Fitting a nanobody to a gene transfer agent protein

How does a small protein grip a surface where oily side chains sit right beside charged ones? Burying the oily groups pays, but stripping water from a charge is costly unless a partner takes its place. That is the problem posed by our target, a gene transfer agent family protein from Acuticoccus, at a mostly helical site. Every structure and outcome here is computed, by scoring modelled interfaces, rather than measured.

Here is the target: MKHFFGDGEYEFALTLSLIEEIERQTDLGLPSLARSLLADSWRARDVKTILRLSLVGGGLDPERATSIIEAYMLPTGLTKCALIALVTLSDLMGAVDDDDTEEVPA

And here is the starting nanobody: QVQLVESGGGLVQAGGSLRLSCVVSGSISELYLNGWYRQAPGKQRELVAAIASNDKTLYVDSVKGRFTISKDNAKKTVYLQMNSLKPEDTADYFCNLFDFPGRPSNVWGQGTQVTVSS

Residues are numbered sequentially along each chain, with no antibody scheme. At the outset, the binder's L31 and L33 in CDR1, L58 in CDR2, and F98 and F100 in CDR3 lie against the target's helices, while its framework Y37 hydrogen-bonds to target D91. Each candidate is made from the best design so far, the current lead, and compared with it.

We begin with S105L, in CDR3, which ranks better. Neither serine nor leucine holds a lasting contact with the target, so the interface doesn't explain the gain. The mutation is carried forward.

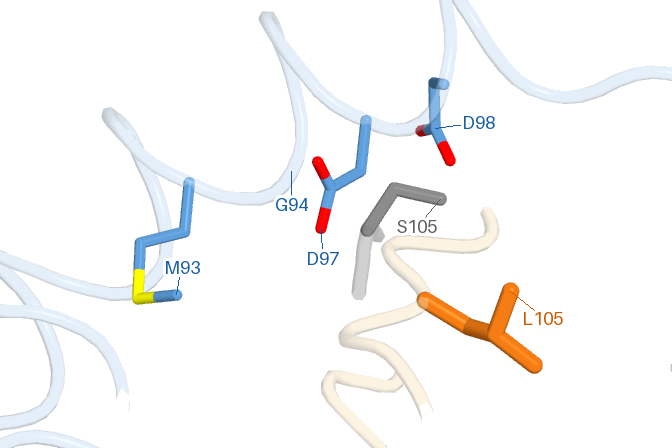
S105L, with the old side chain in gray, the new one in orange, and target M93, G94, D97 and D98 in blue. Dashes in these pictures mark polar contacts in a single prediction; the text follows the consensus of the predictions, so the two can differ.

Next comes L58V/F100L, predicted to diminish binding sharply. In the current lead, L58 nestles among target H3, K80, L83 and I84, while F100 covers target P31, R35, L38 and M93. With both side chains shrunk, the nanobody can't be placed reliably. Two separate patches may have loosened at once, but we can't apportion the loss, and neither mutation stays.

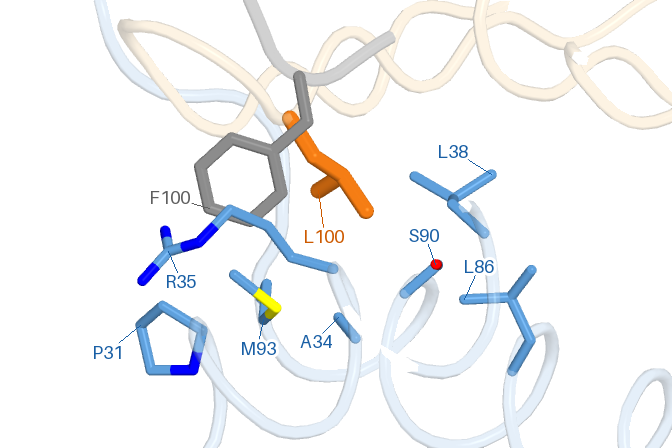
F100L, shown with target P31, A34, R35, L38 and M93.

P104I, in CDR3, ranks worse. Proline and isoleucine both rest against target M93, so the contacts offer no reason. Perhaps the proline ring helps by restricting the loop's backbone. We keep P104.

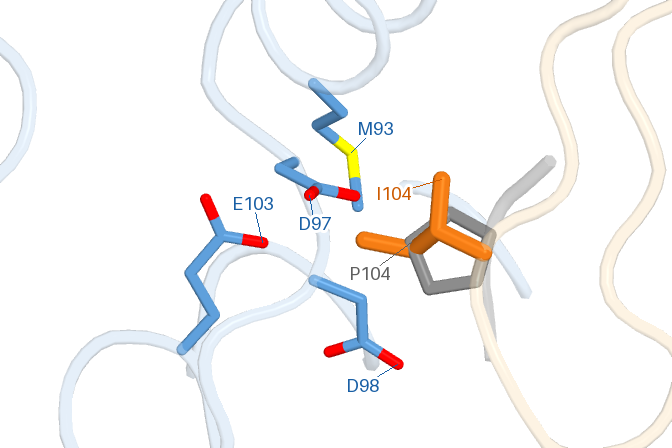
P104I, shown with target M93, D97 and D98.

The pair L58P/N106S is predicted to destabilize the complex severely and is dropped. Beforehand, L58 fills its patch around target L83, and N106 in CDR3 hydrogen-bonds to the backbone of target S90 and touches target G94. Afterwards there is no trustworthy arrangement to inspect. Proline could distort the CDR2 backbone, and serine may be too short for that hydrogen bond.

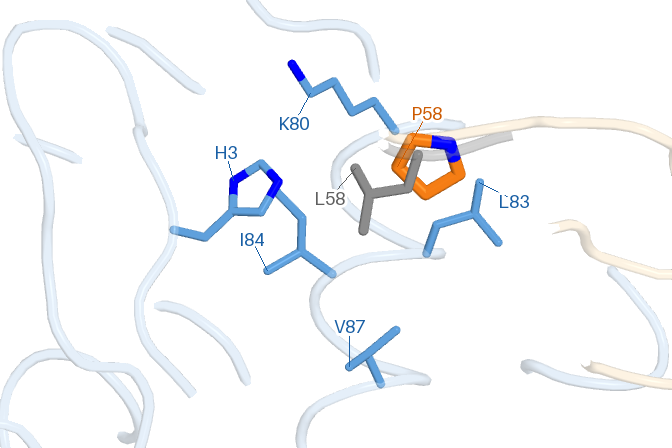
L58P, laid onto the earlier design's pose, with target H3, K80, L83 and I84.

With L31S/Y32E/G102Q, the ranking is essentially unchanged. In CDR1, serine keeps target L38 but lets go of target A39, and position 32 only grazes target L38 either way. In CDR3, the backbones of Q102 and P101 gain hydrogen bonds to target R35, while F100 slips off target L38. The gains and losses may cancel, and the current lead stands.

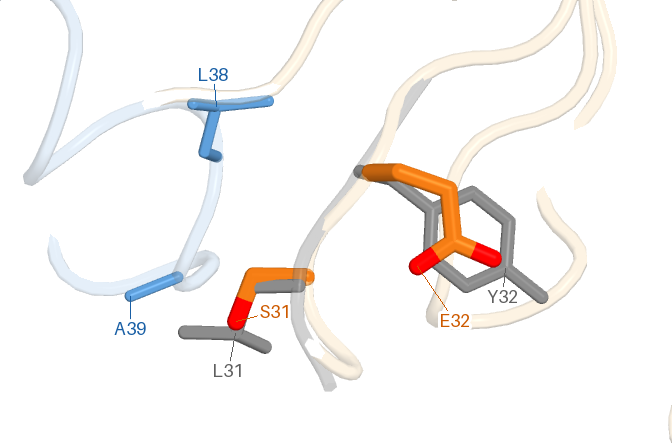
L31S and Y32E, shown with target L38 and A39.

L31N, on its own, is predicted to diminish binding. Asparagine lies against target L38 and A39, as leucine does. Over in CDR3, L105 picks up target D97 while P104 loses target M93. An amide may be a poorer neighbor for those nonpolar residues, but the contacts don't settle the cause. This candidate is set aside.

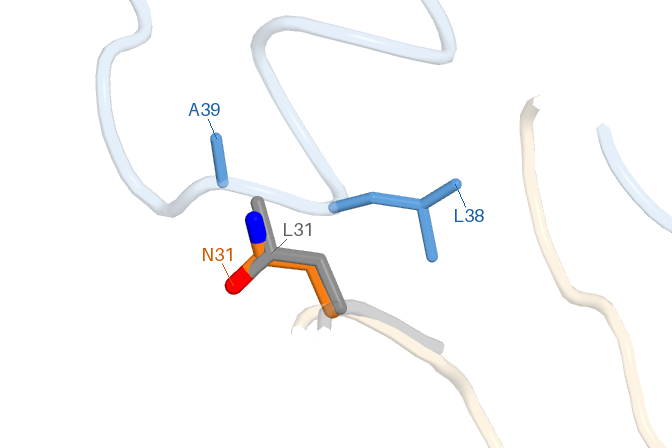
L31N, shown with target L38 and A39.

Now take Y59R/F100L, which ranks far worse. In CDR2, the backbone of Y59 hydrogen-bonds to target H3, whereas arginine finds no stable partner. Leucine at 100 touches target A34 and L38 but gives up target P31, R35 and M93, and the binder's F98 loses target L86. Both loops seem to loosen, so either mutation could be responsible, and neither is kept.

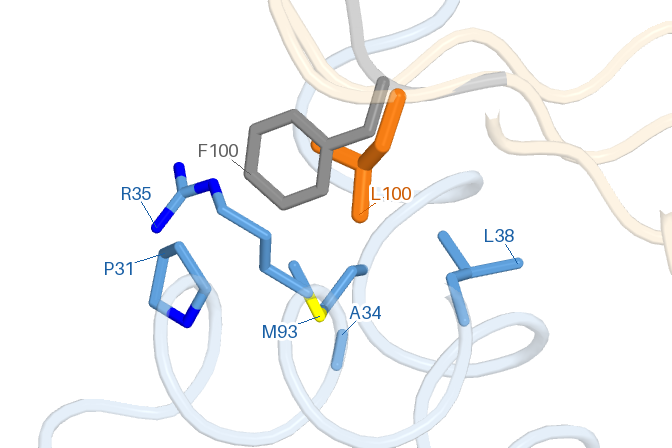
F100L, with target P31, A34, R35, L38 and M93 drawn.

K56N/D99T is predicted to stabilize the complex. Position 56, in CDR2, leans on target T79 before and after, and position 99, in CDR3, goes from no lasting contact to brushing target L38. Such small changes explain little. Each mutation removes a charge, which might make the surface cheaper to bury, though we can't credit either alone. Both join the current lead.

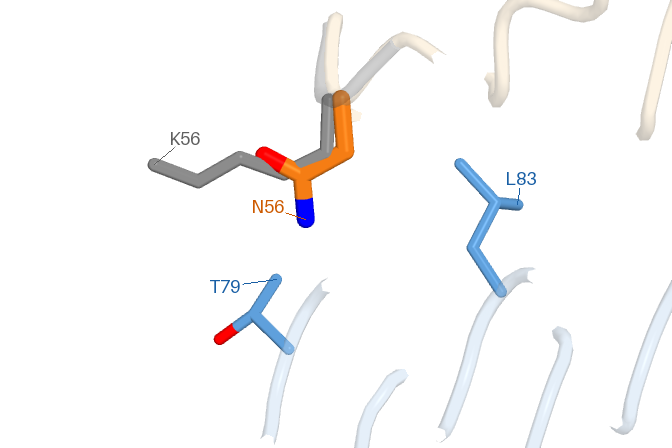
K56N, shown with target T79 and L83.

The CDR2 candidate N56L/L58M/Y59A ranks worse. Leucine at 56 adds target L83 to its contact with target T79, and framework L47 reaches target M1. But methionine at 58 loses target K80, and position 59 no longer makes its backbone hydrogen bond to target H3. The added nonpolar contact apparently fails to repay those losses, so we leave this one behind.

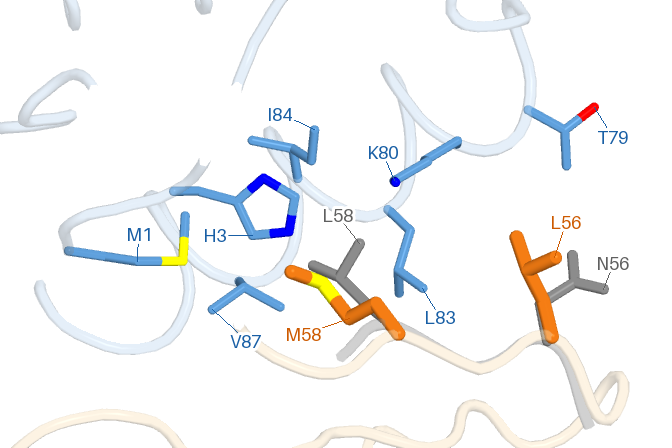
L58M and N56L, shown with target H3, T79, K80, L83 and I84.

In the same loop, T57E/L58F is predicted to diminish binding greatly. Phenylalanine keeps target H3, L83 and I84 but loses target K80, and position 57 gives up its own faint contact with that lysine. The hydrogen bond from the Y59 backbone to target H3 also disappears. The bulky ring may push this segment out of place, though the new charge could contribute. The current lead is unchanged.

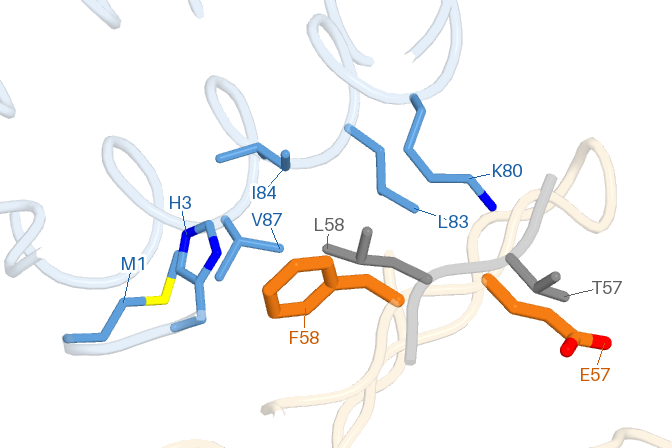
L58F and T57E, shown with target H3, K80, L83 and I84.

L31N/A52T/F100V is predicted to boost binding, and all three are carried forward. N31 still lies against target L38 and A39, and T52 in CDR2 skims target L86 as well as L83. Valine at 100 trades target A34 and M93 for L38, while keeping target P31 and R35, including its backbone hydrogen bond to the arginine. The binder's P104 now reaches target P31 too, so a compact side chain may let CDR3 settle closer. No single mutation can claim the gain. Notice that L31N alone ranks worse in an earlier background: either its companions outweigh it or its effect depends on context.

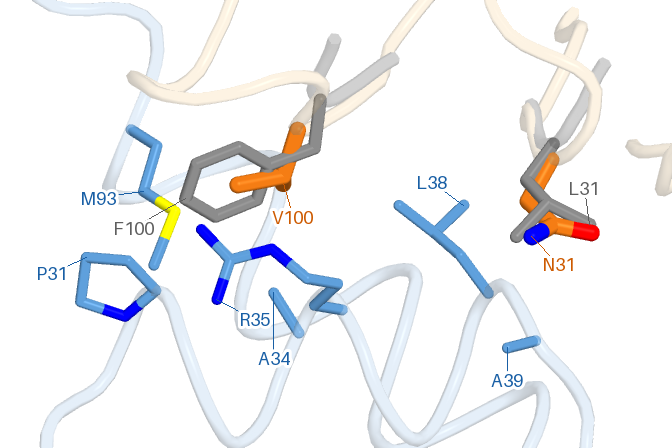
F100V and L31N, shown with target P31, R35, L38 and A39.

N54H, in CDR2, leaves predicted binding about where it is. Asparagine hydrogen-bonds to target D40; histidine instead rests against that aspartate and bonds to the backbone of target L38. Elsewhere, L47 gains target M1, Y37 loses its bond to target D91, and L58 loses target H3. It looks like an even exchange, and we retain N54.

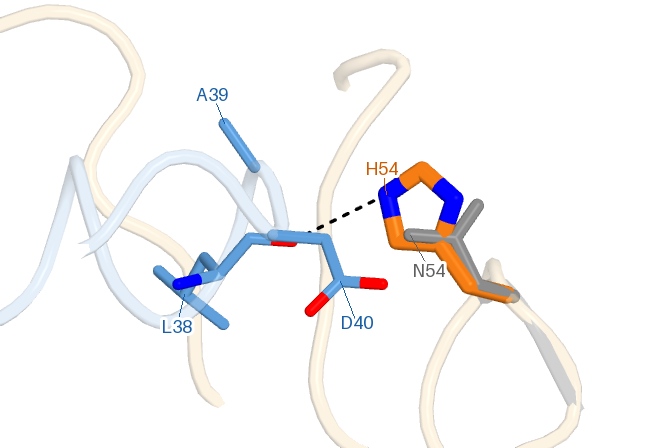
N54H, shown with target L38, A39 and D40.

For N54S/F98L, the prediction is a destabilized complex. Serine preserves the hydrogen bond to target D40. But where F98 spans target A34, L38, L86, S90 and M93, leucine reaches only S90 and M93. The nanobody shifts, and Y37 parts from target D91. Losing the broad ring is the likelier cause, although the pair doesn't isolate it. Neither mutation is adopted.

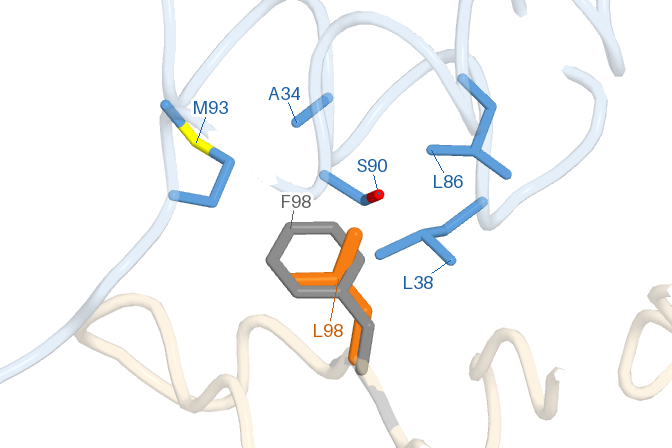
F98L, shown with target A34, L38, L86, S90 and M93.

L58V, this time by itself, ranks worse. Of leucine's partners, target H3, K80, L83 and I84, valine holds only L83. L47 gains target M1, but the bond from Y37 to target D91 is lost. Both side chains are hydrophobic, so the difference is probably reach: valine is a carbon shorter and branches close to the backbone. Leucine stays.

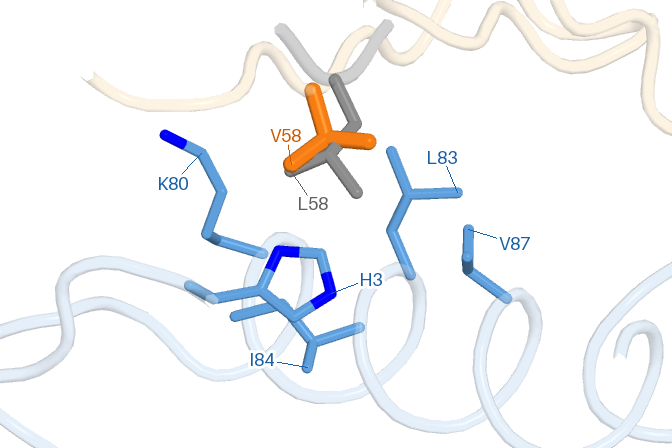
L58V, shown with target H3, K80, L83 and I84.

F98R is predicted to destabilize the complex markedly. Arginine touches target S90 and hydrogen-bonds to its backbone, but abandons target A34, L38, L86 and M93. Farther off, L33 loses target V87, and the backbones of V100 and G102 lose their bonds to target R35. A charged group seems ill suited to this oily patch, even with a hydrogen bond to offer. We keep F98.

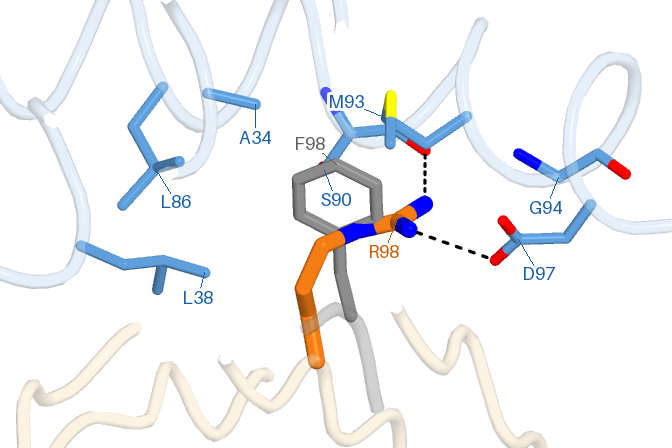
F98R, shown with target A34, L38, L86, S90 and M93.

V100S ranks worse. Valine sits snugly against target P31, R35 and L38, whereas serine hardly reaches them and lacks the backbone hydrogen bond to target R35. That suggests a useful lesson: a nonpolar side chain can support a backbone hydrogen bond by holding the loop in position. V100 remains.

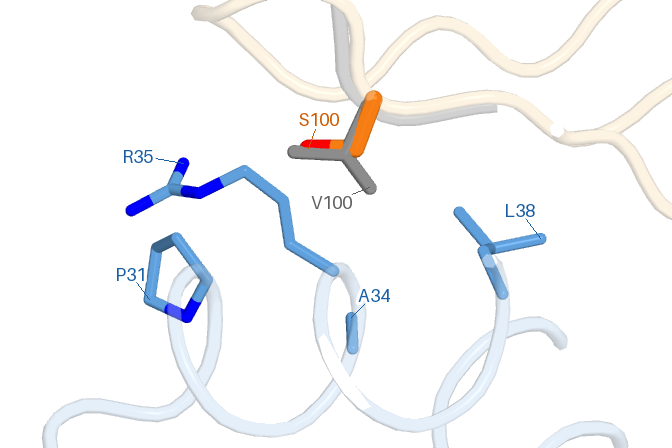
V100S, shown with target P31, A34, R35 and L38.

N54S/N56I comes out roughly level with the current lead. Serine again maintains the bond to target D40. Isoleucine gives up the bond that N56 now makes to that same aspartate, but keeps target T79 and adds target L83, and the binder's K64 no longer sits near the like charge of target K80. These changes may offset one another, and the candidate isn't taken up.

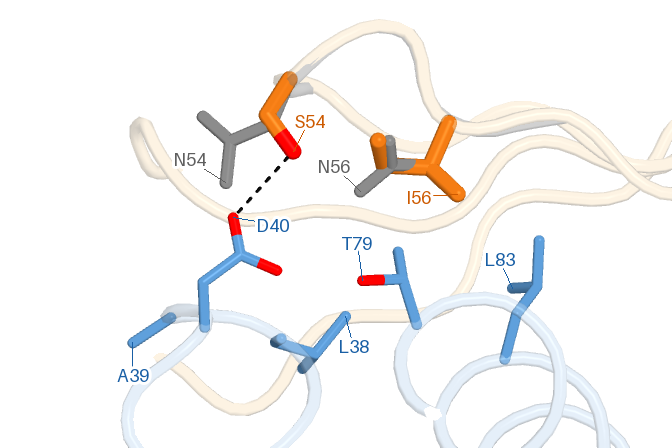
N56I and N54S, shown with target D40, T79 and L83.

The best design overall therefore carries L31N/A52T/K56N/D99T/F100V/S105L. It ranks far better than the starting nanobody, and its interface is predicted with confidence.

Here is its sequence: QVQLVESGGGLVQAGGSLRLSCVVSGSISENYLNGWYRQAPGKQRELVAAITSNDNTLYVDSVKGRFTISKDNAKKTVYLQMNSLKPEDTADYFCNLFTVPGRPLNVWGQGTQVTVSS

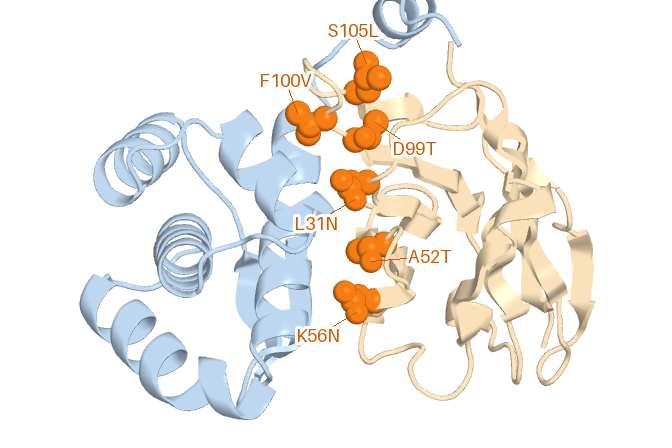
The whole final complex, with the target in pale blue, the binder in pale orange, and side chains that differ from the start as orange spheres.

So what does this target want from a binder? The predictions favor well-fitted nonpolar side chains at binder positions 58, 98 and 100. At 98, they favor phenylalanine, spreading from target A34 and L38 across to L86, S90 and M93. At 58, they favor leucine, fitting among target H3, K80, L83 and I84; every candidate that replaces it ranks worse, though only valine is tested alone. At 100, they favor a hydrophobic residue that keeps hold of target P31 and R35. Valine serves in the best design, so a ring isn't required, but serine falls short, as do both candidates containing leucine there.

Around these anchors, the favored design keeps proline at 104 and a rim of hydrogen bonds: the CDR3 backbone to target R35, the Y59 backbone to target H3, Y37 to target D91, N106 to target S90, and N54 and N56 to target D40. Binder positions 54 and 56 appear to tolerate some variety among uncharged residues. What the predictions argue against is putting a charge at 98, making 100 small and polar, or reshaping 58 at the expense of its contacts. On this surface, being hydrophobic seems to be only part of the requirement, because the side chain also has to fit.